# Designing a minibinder against a glutathione peroxidase

Let's begin with a cysteine. It sits in a surface loop of our target, a glutathione peroxidase from Oligoflexus, and our 65-residue minibinder lies across that loop and the neighbouring helices. All structures and binding outcomes here are computational estimates; none has been measured.

Here is the target: MKNLVLALTLMLSSASGLSSEKFHALKYTSIQGKEQSLSAWQGKVLLVVNTASECGYTSQYEGLEKLHKKYQAKGFTVIGFPSPSFDQELKTDKEVAEFCKLRYGVTFPLAKRVSVKGKDIDPVFDYLTRNAPEKGAVKWNFEKFLVDRKGRVVGRYPSSVKPEELATAIEKQLQ

Here is the starting binder: VEETEEEKLKRFNARYVRSQKKQMKFYKEGLKDPEFRKKHGLNMSEEEIEELIKDLEEELEKLNQ

The cysteine is the target's Cys55. The binder faces it with helices 1 and 3, and a loop also reaches the target. Every edit is to the binder, and we compare each design with the parent sequence, the best one so far.

## 1. p.Asn43Met/p.Leu52Gln

With this pair, predicted affinity falls. In the parent sequence, loop residue Asn43 grazes the target's Lys139, while Leu52 in helix 3 rests against the target's Gly56 and Tyr57. The edited binder cannot be placed reliably, so we have no new contacts to read. Polar glutamine may suit leucine's spot poorly, but either edit could be responsible.

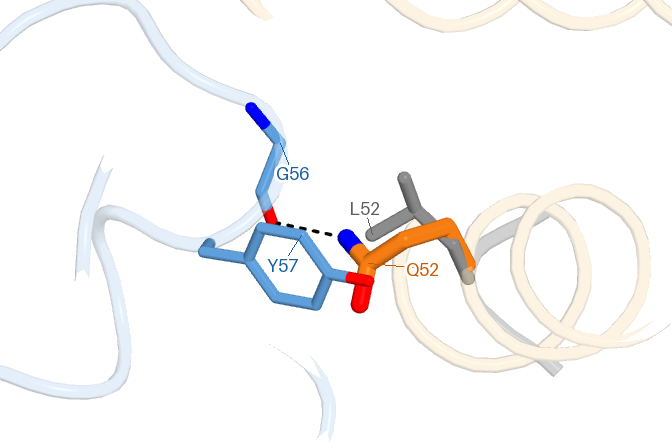
Binder edit p.Leu52Gln beside target Gly56 and Tyr57, with the old side chain gray, the new one orange and target residues blue. Here and below, any dashes link polar atoms that lie close in one sampled model; some don't hold up in repeat predictions, and the text doesn't count them.

## 2. p.Gln23Met/p.Leu63Phe

Predicted affinity is about unchanged. Gln23 in helix 1 hydrogen-bonds to the target's Gln88, whereas methionine only brushes that region. In helix 3, Phe63 leans on the target's Arg103 as leucine does, although the binder's Leu9 and Asn13 lose hold of that arginine. Neither edit is kept.

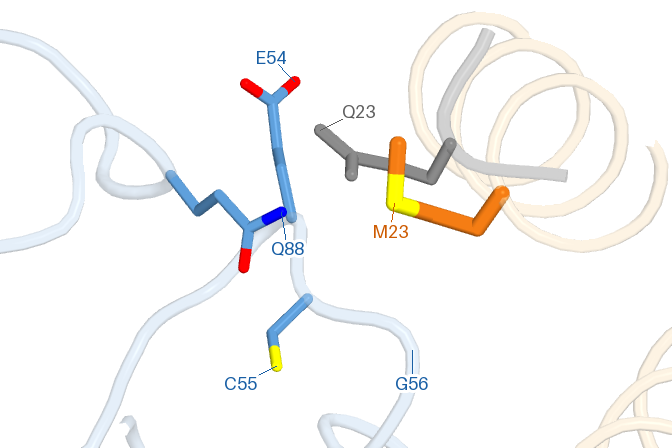
Binder edit p.Gln23Met with target Glu54, Cys55, Gly56 and Gln88.

## 3. p.Ile49Leu

Here predicted affinity rises, and we keep the edit. Neither side chain at this helix 3 position makes lasting contact with the target. Elsewhere, the binder's Met44 gains contact with the target's Trp140, while its Glu59 and Leu63 loosen from the target's Arg103. Leucine may change how the helix settles, but the contacts give no clear explanation.

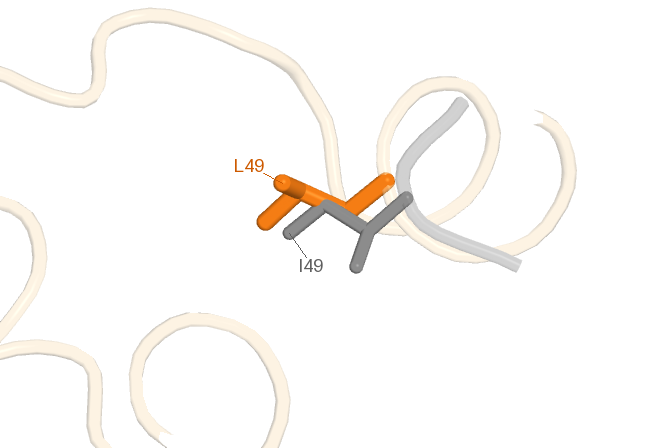
Binder edit p.Ile49Leu, with no target residue near enough to draw.

## 4. p.Leu42Met/p.Leu52Ile

This design has lower predicted affinity. Leu42 in the binder's loop lies against the target's Trp140, and methionine gives that up. Ile52 still covers the target's Gly56 and Tyr57, but the binder's Tyr27 loses hydrogen bonds to Gly56 and Gln88. Either the lost tryptophan contact or isoleucine's different branching could matter.

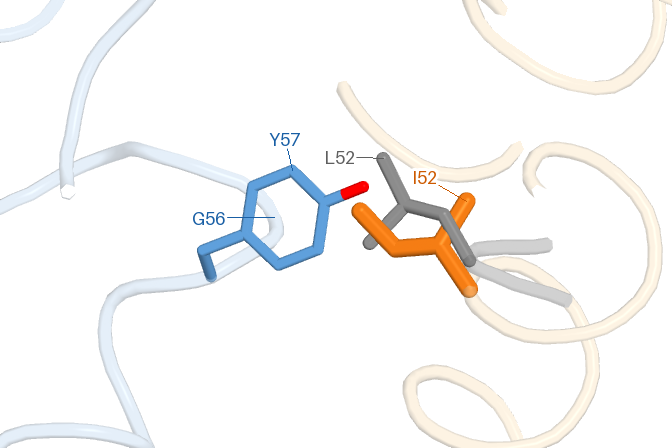
Binder edit p.Leu52Ile with target Gly56 and Tyr57.

## 5. p.Gln20Trp/p.Asp55Glu

Predicted affinity falls sharply. Gln20 in helix 1 hydrogen-bonds to the backbone of the target's Cys55, and bulky tryptophan finds no lasting contact there. In helix 3, the binder's Glu55 preserves aspartate's salt bridge to the target's Lys162. That makes the lost backbone bond the likelier cause.

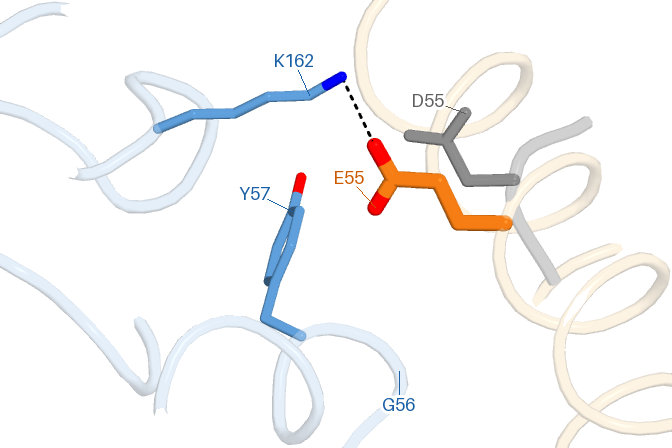
Binder edit p.Asp55Glu with target Gly56, Tyr57 and Lys162.

## 6. p.Phe12Ile/p.Glu48Tyr

Together, these give lower predicted affinity. Like phenylalanine, Ile12 in helix 1 nestles against the target's Glu98, Phe99 and Leu102. In helix 3, Glu48 hydrogen-bonds to the target's Ser160, and the larger, uncharged tyrosine bonds to that serine's backbone. The binder's Glu5 and Met44 also lose contact with the target's Leu102 and Tyr57, respectively. This pair alone cannot tell us which edit is costly.

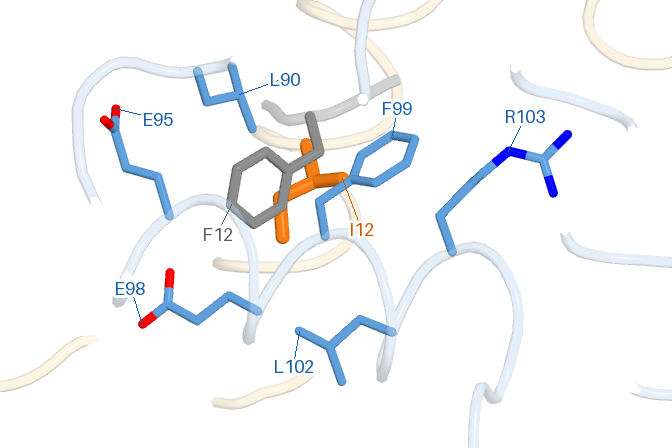
Binder edit p.Phe12Ile with target Leu90, Glu95, Glu98, Phe99, Leu102 and Arg103.

## 7. p.Asn13Leu/p.Gln20Arg

Predicted affinity is far lower. In the parent sequence, Asn13 of helix 1 only skims the target's Arg103, while Gln20 bonds to the target's Cys55 backbone. The new design has no trustworthy bound arrangement. Arginine can donate hydrogen bonds, but its length and charge may not fit where glutamine does.

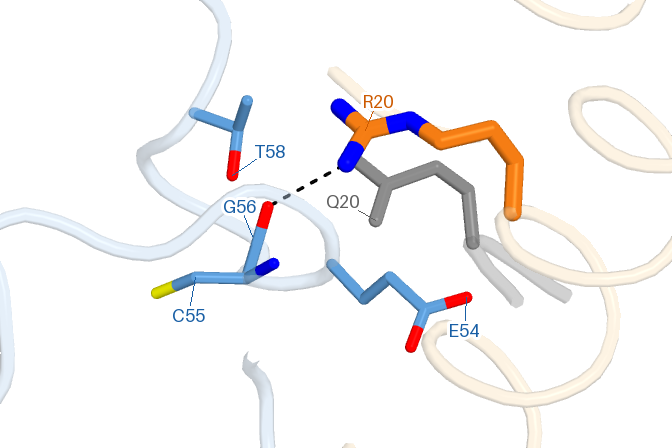
Binder edit p.Gln20Arg with target Glu54, Cys55, Gly56 and Thr58.

## 8. p.Gln23Asn/p.Lys62Arg

Predicted affinity rises, so both edits go forward. Asn23 keeps glutamine's hydrogen bonds to the target's Glu54 backbone and Gln88, with less nonpolar contact against the latter. At position 62 in helix 3, neither lysine nor arginine engages the target steadily here. A shorter amide may be easier to hold in place, but the contacts do not establish the cause.

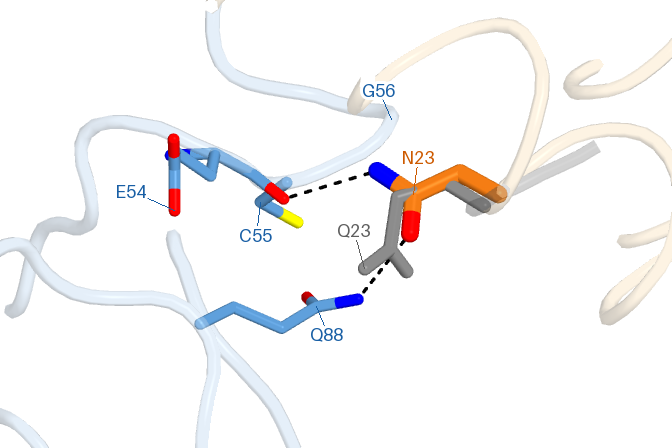
Binder edit p.Gln23Asn with target Glu54, Cys55, Gly56 and Gln88.

## 9. p.Gln20His/p.Leu63Gln

We see a large fall in predicted affinity. His20 only grazes the target's Cys55, without glutamine's backbone bond, while position 63 stays in marginal contact with the target's Arg103. Histidine is polar, but its rigid ring probably cannot reproduce glutamine's geometry.

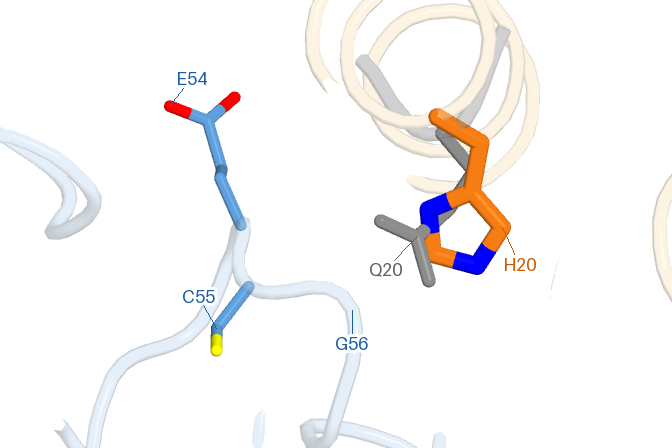
Binder edit p.Gln20His with target Glu54, Cys55 and Gly56.

## 10. p.Gln20Thr/p.Leu63Tyr

Predicted affinity comes out much lower. Thr20 loses the bond to the target's Cys55, probably because it is too short. Tyr63 turns a faint contact with the target's Arg103 into a hydrogen bond, yet the binder's Tyr16 loses interactions with the target's Phe99 and Tyr104. The new bond evidently does not make up for these losses.

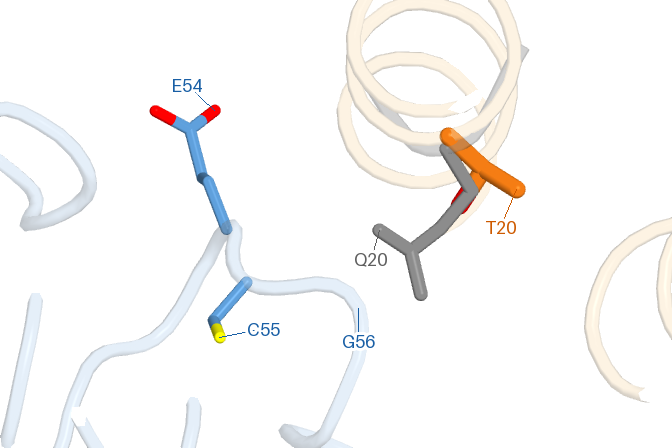
Binder edit p.Gln20Thr with target Glu54, Cys55 and Gly56.

## 11. p.Glu35Ala

This edit leaves predicted affinity essentially level. Position 35 lies in helix 2 and has no lasting target contact before or after, which probably explains why removing its charge matters so little. The parent sequence stays.

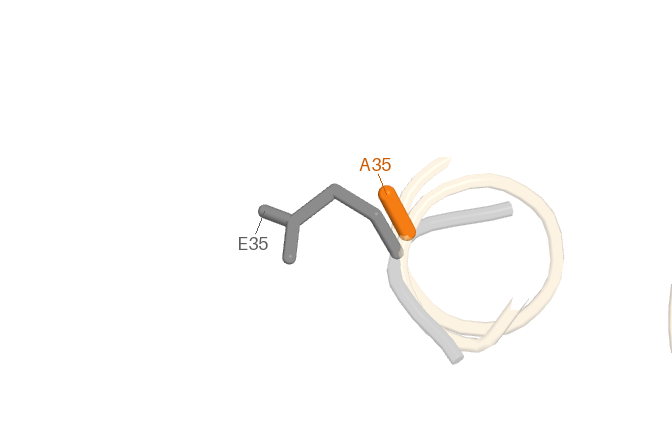
Binder edit p.Glu35Ala, with no target residue within drawing distance.

## 12. p.Gln20Ser/p.Glu59Asn

Here predicted affinity falls steeply. Little Ser20 does not reach the target's Cys55. In helix 3, Glu59 brushes the target's Ser59, Arg103 and Tyr104, and asparagine brushes only the serine. The binder's Tyr16 also slips from the target's Phe99, Arg103 and Tyr104. Every replacement of Gln20 has come with a second edit, but the shared result suggests that its backbone bond anchors helix 1.

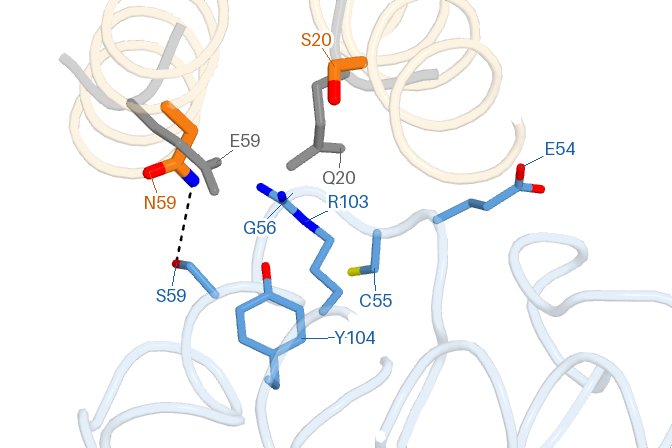
Binder edits p.Gln20Ser/p.Glu59Asn with target Glu54, Cys55, Gly56, Ser59, Arg103 and Tyr104.

## 13. p.Asn23Trp/p.Leu52Ile

The result is far lower predicted affinity. Trp23 lies against the target's Asp87 and Gln88, giving up asparagine's hydrogen bonds to Glu54 and Gln88. Ile52 retains leucine's partners. Since methionine at 23 was tolerated in design 2 without hydrogen bonding, tryptophan's bulk may be the problem, though Ile52 also accompanied a fall in design 4.

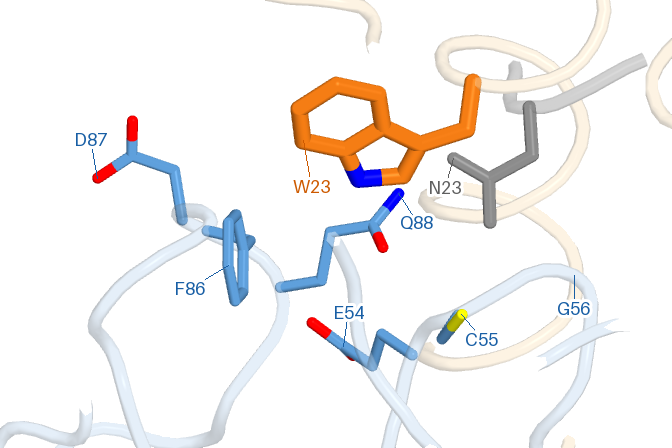
Binder edit p.Asn23Trp with target Glu54, Cys55, Gly56, Phe86, Asp87 and Gln88.

## 14. p.Phe12Ile/p.Asn43Gln

Predicted affinity is higher, and this becomes the parent sequence. Ile12 again keeps phenylalanine's partners. Gln43 still touches the target's Lys139 but drops asparagine's hydrogen bond to its backbone. Elsewhere, the binder's Arg15 gains a salt bridge to the target's Glu95, and its Tyr27 a hydrogen bond to the target's Trp140. Neither edit earns sole credit, but Tyr48 now looks the likelier liability in design 6.

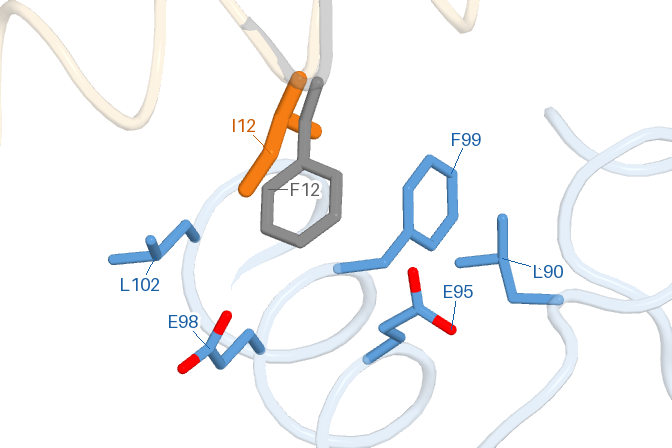
Binder edit p.Phe12Ile with target Leu90, Glu95, Glu98, Phe99 and Leu102.

## 15. p.Met44Glu/p.Glu59Val

With these edits predicted affinity rises, and both are retained. In the loop, Glu44 keeps methionine's contact with the target's Tyr57 and adds a hydrogen bond, a natural pairing for a carboxylate and a tyrosine. Val59 stays at the fringe, while the binder's Tyr16 settles against the target's Tyr104. The new bond plausibly helps, though valine may contribute too.

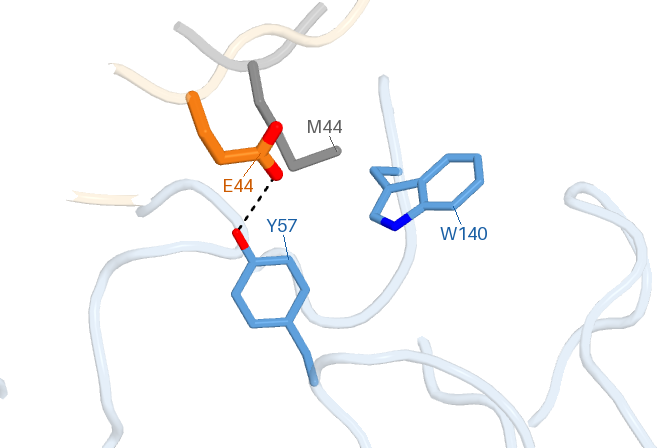
Binder edit p.Met44Glu with target Tyr57 and Trp140.

## 16. p.Arg15Lys/p.Asn23Gln

Predicted affinity hardly moves. Lys15 in helix 1 still touches the target's Leu90 but loses arginine's salt bridges to Glu54 and Glu95. Gln23 keeps the bond to the target's Gln88 and trades the Glu54 backbone bond for contact with Cys55. The lost bonds may be dispensable or offset. We keep the parent sequence.

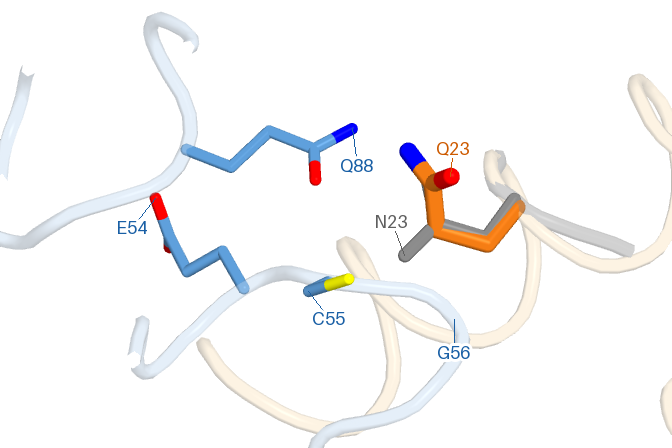
Binder edit p.Asn23Gln with target Glu54, Cys55, Gly56 and Gln88.

## What this target wants

Design 15 is the best overall, with a confidently modelled interface and far higher predicted affinity than the start. It carries p.Phe12Ile/p.Gln23Asn/p.Asn43Gln/p.Met44Glu/p.Ile49Leu/p.Glu59Val/p.Lys62Arg.

Its sequence is: VEETEEEKLKRINARYVRSQKKNMKFYKEGLKDPEFRKKHGLQESEEELEELIKDLEEVLERLNQ

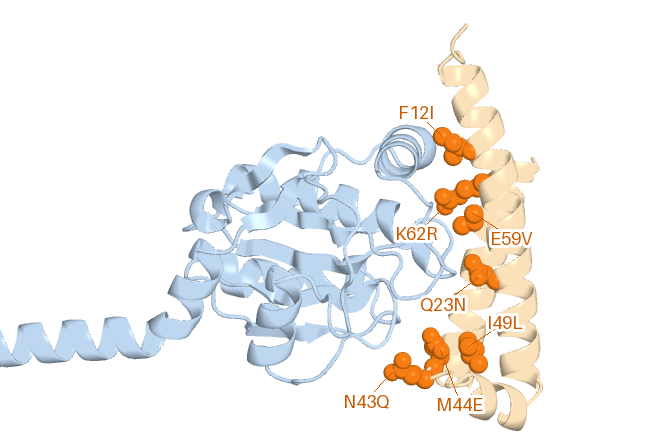
The final complex, with the target pale blue, the binder pale orange and side chains that differ from the start as orange spheres.

Above all, the predictions favor glutamine at binder position 20, bonding to the target's Cys55 backbone, with a modest-sized amide at 23 for the target's Gln88. They favor a hydrophobic residue at 12 against the target's Phe99 and Leu102, and leucine at 52 over its Gly56 and Tyr57. The binder's Tyr16, never edited, spans the target's Thr58, Phe99, Arg103 and Tyr104.

Around this core, the favored design uses glutamates at 44 and 48 for the target's Tyr57 and Ser160, and acids at 51 and 55 for its Lys162. The binder's Lys8, Arg15 and Arg62 pair with target glutamates, although Arg15 seems replaceable by lysine. Leucine is favored at 49, even without direct contact.

The predictions argue against replacing Gln20 and, more tentatively, against tryptophan at 23, tyrosine at 48 and changes to Leu42 or Leu52.